# Side chains at the interface of a minibinder and AmpD

An arginine, with a lysine beside it, marks one loop of the binding site on the target, the 1,6-anhydro-N-acetylmuramyl-L-alanine amidase AmpD from Gammaproteobacteria.

Target sequence: MDIENHLLTNSKFLKSPNFSERKDSIDLIIIHCISLPEGSYANNNVADFFLNKLNFNEHVSFESLRNIKVSAHLFIDRSGEVIQFVPFDKCAWHAGKSEFMGKKNCNDFSIGIELEGTVNQEYEDIQYRKLKEIVDLLIKQYEIKHVVGHKDVAPNRKLDPGTKFDWGKILSS

Starting minibinder, 66 residues: METVAEEFFRMLREYAEALAHPDANPDRDPAELRRQVLAFIDREATPAEKEEFRDAVGLHERGAVF

Predicted structure:
């Protein structure tokens, strides 16, 4: 796996319309989790959501998503398959209201990586292996200074990636 | 004319949008919208609906919305 033109090689790229031009250099990775419906895996709903193709009538939990345009750079499913939605040099819409070390609007200077999961469930070993490979690659390419959870940049508002996320599996070196 | 559930989900969508898109309408305060949707649940939902609606609010905090 490598990076060419701000895209992962050998990974599926499904270009999301939900992105903007970056205003800052990249130095932060933010780890998230998502599943749609929550706890339901091996479907296309997360990808469809990031592509503005979600059928909001398929589940009651989608009713509140109708007016939301969001994306992440990467999504890693339970089997370790990776989809990229936004080139790394573009701003994905993943952090919402956020601040890190006194700097607001974390989308502007971060890469968002979504793990298929819930805040109450452990992640799969293959997800950690893929995530670590990707994080190490991004640190080298973009001189990433920090890797944090969504909860760390949106405290009192967000809980992801949850207490079951094992930071030791990606931050050890 | 909205049912209680329809009004709840409209309010929840406004809260979720404010979380996801803070710059789209800077006059929207997510903390106030959260308070309003929870107060609506307390005031209008049946006992059976309260648990479901409060869980739906929590879903946006657990990672369903950015």
């Amino acid at each position: 796996m490598d990076i060419e033109n701000h895209l992962l090689t050998n990974s599926k790229f499904l270009k999301s319309p939900n992105f903007s031009e970056r205003k800052d250099s990249i130095d932060l990775i933010i780890i998230h989790c998502i599943s749609l419906p929550e706890g339901s895996y091996a479907n296309n709903n997360v990808a469809d959501f990031f592509l503005n193709k979600l059928n909001f009538n398929e589940h009651v939990s989608f009713e509140s998503l109708r007016n939301i345009k969001v994306s992440a750079h990467l999504f890693i499913d339970r089997s370790g398959e990776v989809i990229q939605f936004v080139p790394f040099d573009k701003c994905a819409w993943h952090a919402g209201k956020s601040e890190f070390m006194g700097k607001k609007n974390c989308n502007d200077f971060s890469i968002g990586i979504e793990l298929e999961g819930t805040v109450n469930q452990e992640y799969e070993d293959i997800q950690y292996r893929k995530l670590k490979e990707i994080v190490d690659l991004l640190i080298k390419q973009y001189e990433i200074k920090h890797v944090v959870g969504h909860k760390d940049v949106a405290p009192n508002r967000k809980l992801d990636p949850g207490t079951k996320f094992d930071w030791g599996k990606i931050l050890s070196s | 004319m909205e049912t209680v559930a329809e009004e709840f989900f409209r309010m929840l969508r406004e809260y979720a949008e404010a979380l996801a898109h803070p710059d789209a309408n800077p006059d929207r305060d997510p903390a106030e919208l959260r308070r309003q949707v929870l107060a609506f649940i307390d005031r209008e939902a049946t006992p059976a609906e309260k648990e479901e609606f409060r869980d739906a609010v929590g879903l946006h905090e657990r990672g369903a919305v950015f």

That arginine is the target's R157. The site also includes a helical stretch from V60 to L65 and a loop carrying E38, and the binder meets it mainly through helices 1 and 3 and the loops that follow them. Every structure here, like every gain, loss or lack of effect, is a computed estimate rather than a measurement. Each round mutates the current lead, initially the starting design.

## Facing the target helix and the R157 loop

Round 1 makes F9L and R13W in helix 1. The binder's F9 rests on target V60 and E63, while its R13 lies along E63, S64 and R66, forming a salt bridge with E63. Predicted affinity falls sharply. The variant cannot be placed reliably on the target, and the effects of the two mutations cannot be separated here.

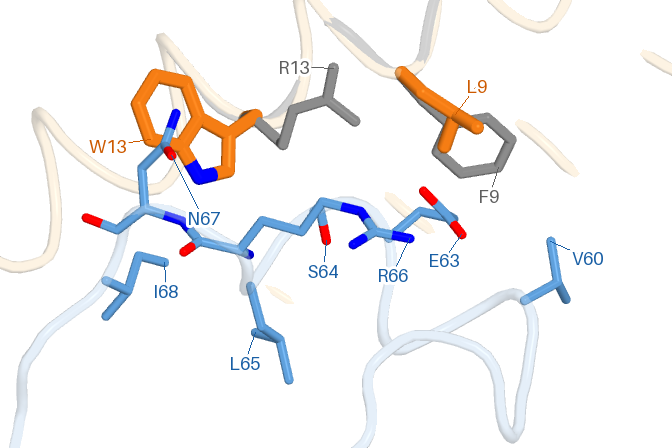
F9L and R13W overlaid on the earlier pose near target V60, E63, S64 and R66, with old side chains gray, new ones orange and target residues blue. Each close-up shows one of several predicted models, with close polar atoms joined by dashes; only those that persist from model to model count as bonds in the text.

Round 2 tries E52V in helix 3, where the glutamate only grazes target V60. Predicted binding is greatly reduced. No dependable model of the complex emerges, and so faint a contact does not explain the loss.

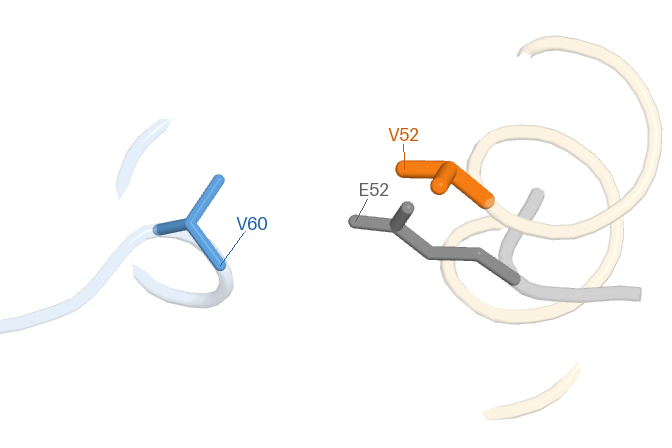
E52V beside target V60.

In round 3, E61R replaces a helix 3 glutamate that leans on target R157 and shares a backbone hydrogen bond with L159. Predicted binding is essentially unchanged, so the current lead stays. The arginine keeps both contacts and also rests against L159, suggesting that the backbone matters more here than the charge.

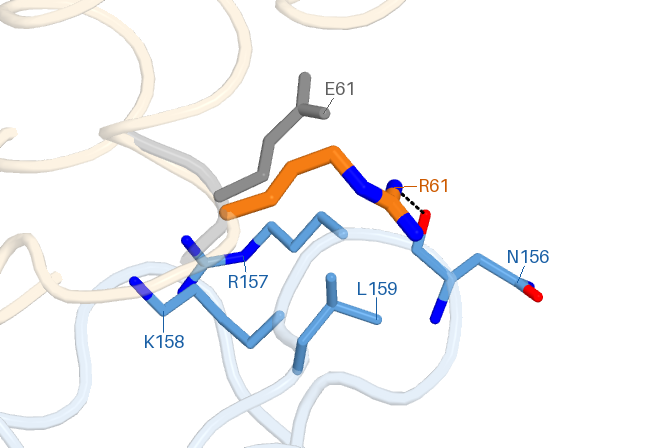
E61R with target N156, R157, K158 and L159.

Round 4 introduces A56L at a helix 3 alanine that makes no lasting contact with the target. Predicted affinity rises, and this variant becomes the current lead. The leucine reaches target V60 and S61, probably burying surface that a methyl group is too short to cover.

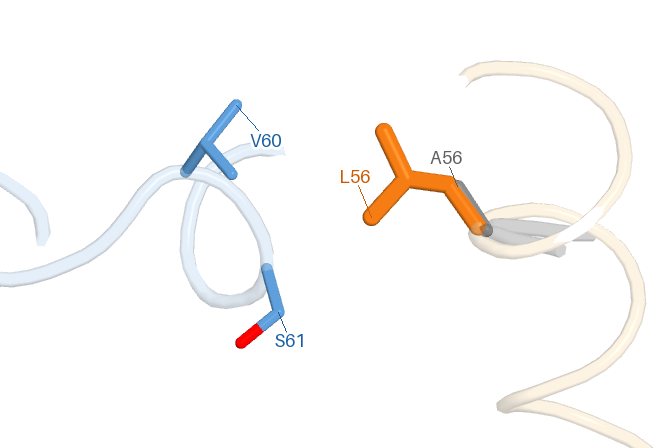
A56L with target V60 and S61.

Round 5 tests H60Y. This binder histidine hydrogen-bonds to target S64 and, through its backbone, to K158. The mutation is predicted to impair binding severely. The variant's placement is uncertain; the longer tyrosine may not fit where histidine meets the serine.

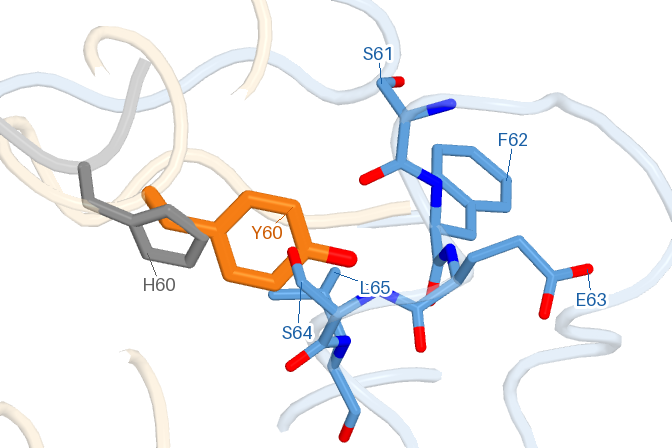
H60Y overlaid on the earlier pose, beside target S61 through L65.

Round 6 makes R13W alone, replacing the arginine that lies against target E63, S64 and R66. Predicted affinity falls steeply, with no trustworthy bound arrangement. R13W is therefore damaging without F9L, perhaps because a rigid indole suits this polar surface less well than a flexible, charged chain.

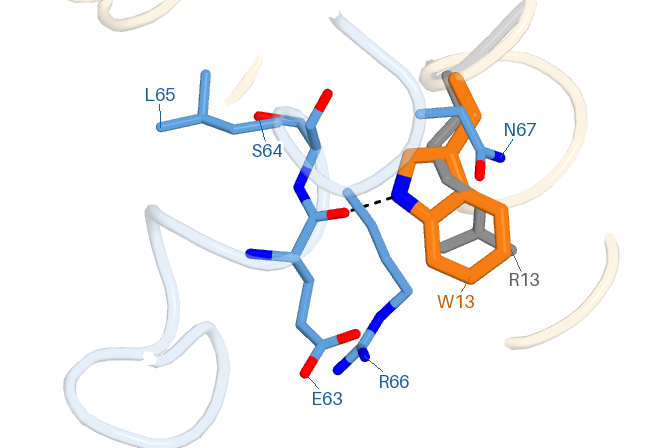
R13W with target E63 through N67.

Round 7 brings E61P to the binder position that touches target R157 and bonds to the backbone of L159. Predicted binding is strongly reduced, and the complex is no longer modelled with confidence. Proline lacks an amide hydrogen and restricts the main chain, so it plausibly disturbs the backbone pairing that glutamate and arginine both allow.

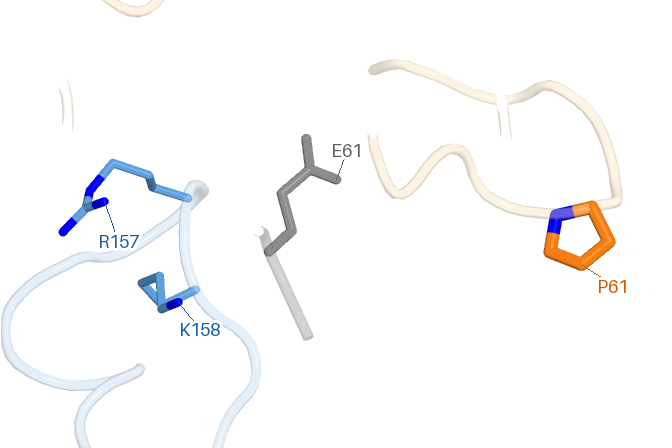
E61P overlaid on the earlier pose, near target R157 and K158.

## Helix 2 and target K97

Round 8 makes P30A in helix 2, where the proline just brushes target K97. Predicted affinity holds about level, and the mutation is not kept. The alanine has no persistent target contact, while the binder's V65 shifts from target L65 to F50 and V70. Position 30 appears peripheral.

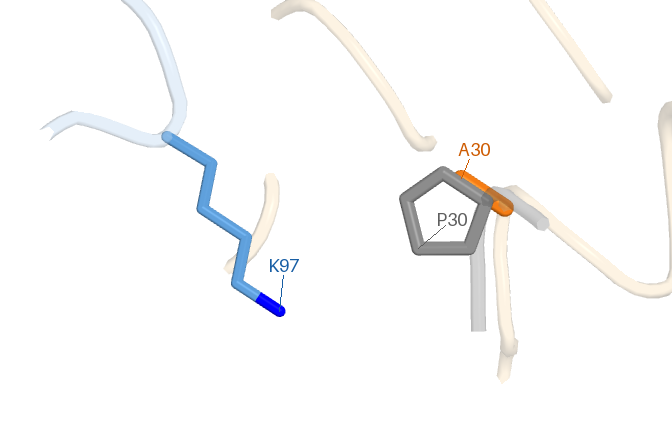
P30A near target K97.

## Around the target's E38 loop

Round 9 pairs R62M with A64N. The binder's R62 forms a salt bridge with target E38 and touches V119; its A64 sits against E38 and shares a backbone hydrogen bond with S35. Together they are predicted to impair binding greatly, leaving no reliable placement. Either the lost charge pair or crowding at position 64 could be responsible.

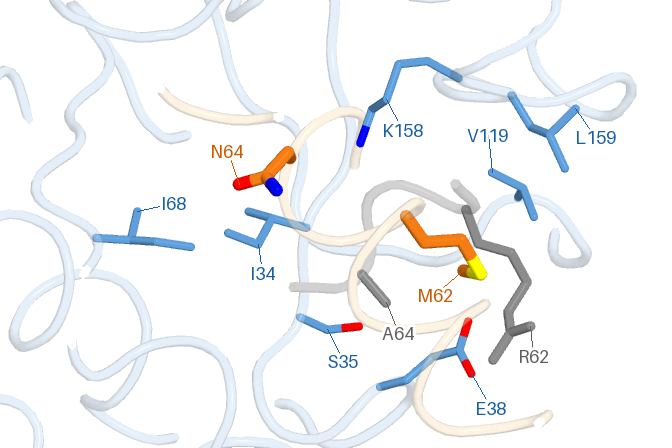
R62M and A64N overlaid on the earlier pose, near target S35, E38 and V119.

Round 10 changes only that alanine, next to target S35 and E38, with A64L. Predicted affinity falls far below that of the current lead. The bound geometry is unresolved, but a backbone this close to the target may leave room for only a small side chain.

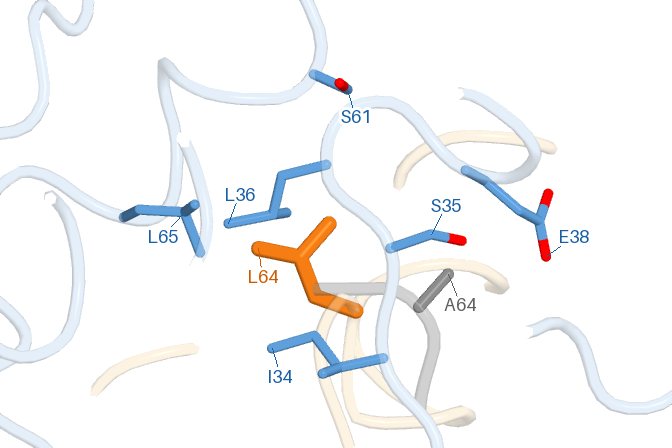
A64L overlaid on the earlier pose, near target I34, S35, L36 and E38.

Round 11 combines D55Y and E61R in helix 3. The binder's D55 has no stable target contact, while its E61 still meets target R157 and L159. Predicted binding is improved, and both mutations enter the current lead. Y55 hydrogen-bonds to target E38; R61 keeps the backbone bond to L159, lies against that residue and hydrogen-bonds to the backbone of R157. Since E61R alone is neutral in round 3, the tyrosine's reach is the likelier cause, though D55Y is not tested alone.

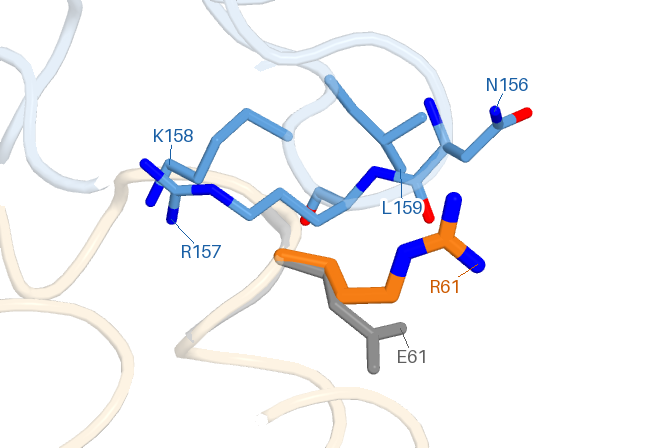
E61R with the target loop from N156 to L159.

Round 12 applies L59P and A64L to two binder residues that touch target E38, the alanine also bonding to S35. Predicted binding is heavily reduced, and no convincing complex results. A64L alone does comparable harm, so any added cost of proline in helix 3 remains unknown.

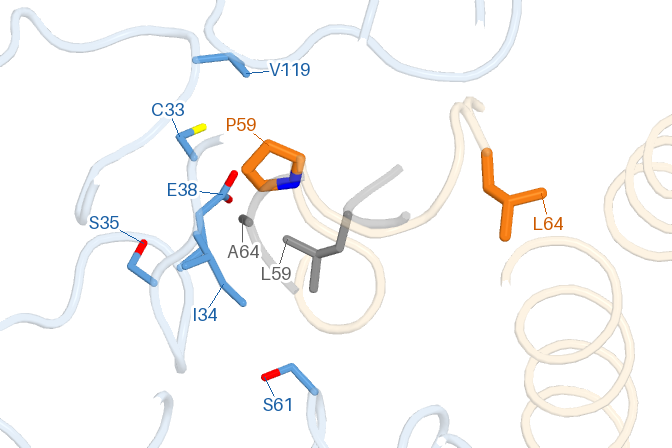
L59P and A64L overlaid on the earlier pose, near target S35, E38 and V119.

## Helix 1 and the binder's tail

Round 13 tries A5R at a helix 1 position with no regular target contact. Predicted binding is effectively unchanged, and the current lead stands. The arginine merely skims target V60. The binder's R13 loses both its salt bridge with target E63 and its closeness to the like-charged R66, so either the bridge is dispensable or the two changes offset each other.

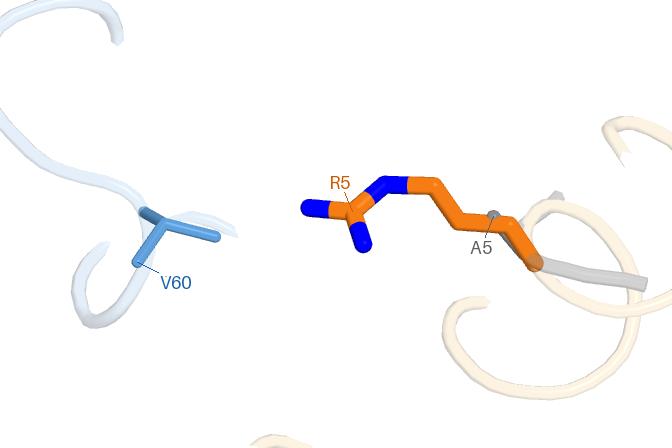
A5R near target V60.

Round 14 makes E17M and F66S. The binder's E17 hydrogen-bonds to target N67, and its terminal F66 nestles against target F49 and V70, with a backbone bond to K158. Predicted affinity falls sharply. M17 touches N67 and I68 without the hydrogen bond, and S66 makes only glancing contacts, including target H94 and E114. The binder's L56 also loses target V60, and its R61 loses the bond to R157. Removing the aromatic ring is a plausible cause, but E17M may contribute.

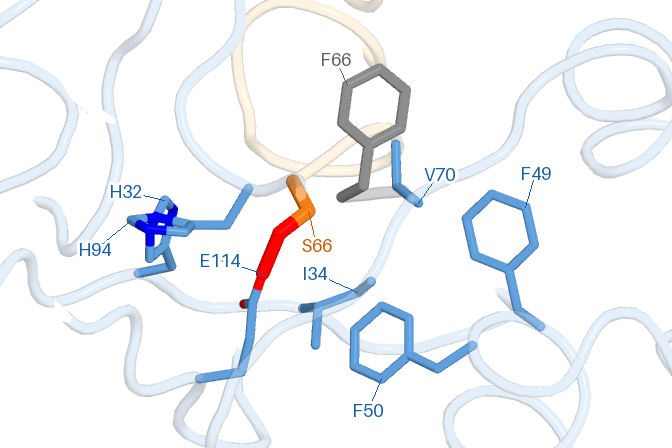
F66S among target F49, F50, V70, H94 and E114.

## Opposite target R157 and K158

Round 15 introduces L19D in helix 1, where the leucine lies against target R157. The mutation is predicted to improve binding and joins the current lead. The aspartate forms salt bridges with target R157 and K158, although the binder's R61 gives up its bond to the R157 backbone. A carboxylate probably complements this basic pair better than a hydrocarbon does.

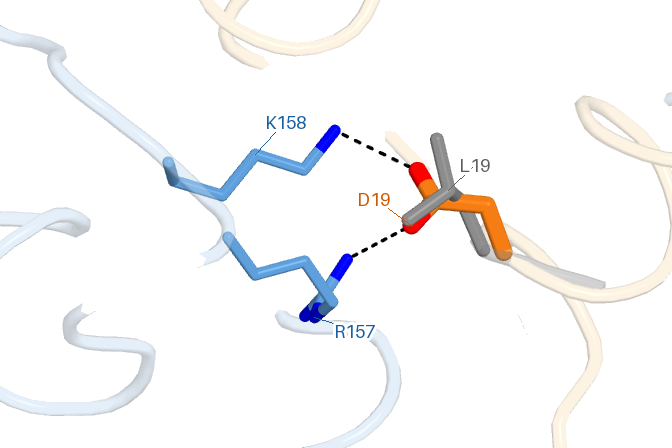
L19D with target R157 and K158.

Round 16 tests D19Y, replacing the aspartate that bridges those two target residues. Predicted binding is reduced, so D19 stays. The tyrosine rests on target R157 and gains a backbone hydrogen bond with K97, which apparently does not make up for the lost salt bridges.

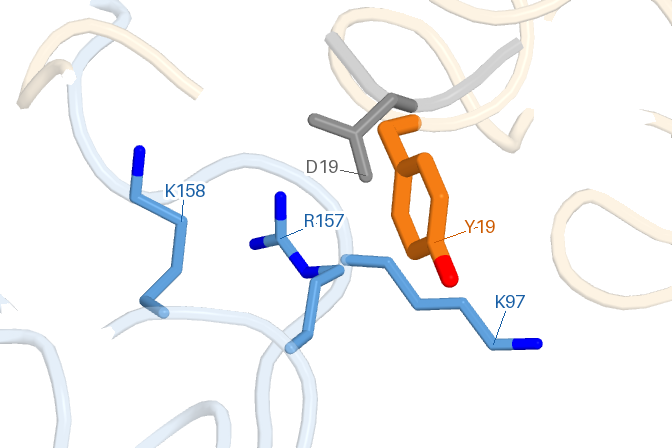
D19Y with target K97, R157 and K158.

## The whole interface

The best design carries L19D, D55Y, A56L and E61R. Its predicted binding is greatly improved over the start, and its interface is modelled with confidence.

Final sequence: METVAEEFFRMLREYAEADAHPDANPDRDPAELRRQVLAFIDREATPAEKEEFRYLVGLHRRGAVF

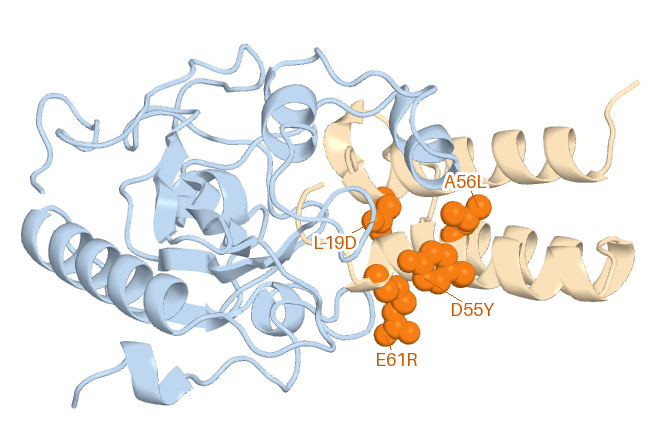
The final complex, with the target pale blue, the binder pale orange and side chains that differ from the start as orange spheres.

The predictions favor a binder with an acidic residue at position 19 facing target R157 and K158, and a hydrophobic side chain at 56 long enough to reach target V60 and S61. They also favor tyrosine at 55, hydrogen-bonded to target E38, at least alongside arginine at 61. Position 61 accepts either charge, with its backbone paired to target L159.

They further favor keeping the binder's R13 and H60 against the target helix, a small residue at 64, and E52, whose role is unexplained. The binder's F9, E17, L59, R62 and F66 also seem worth retaining, though that evidence comes only from paired mutations. The changes to avoid, by these estimates, are tryptophan at 13, tyrosine in place of D19 or H60, valine at 52, proline at 61 and added bulk at 64.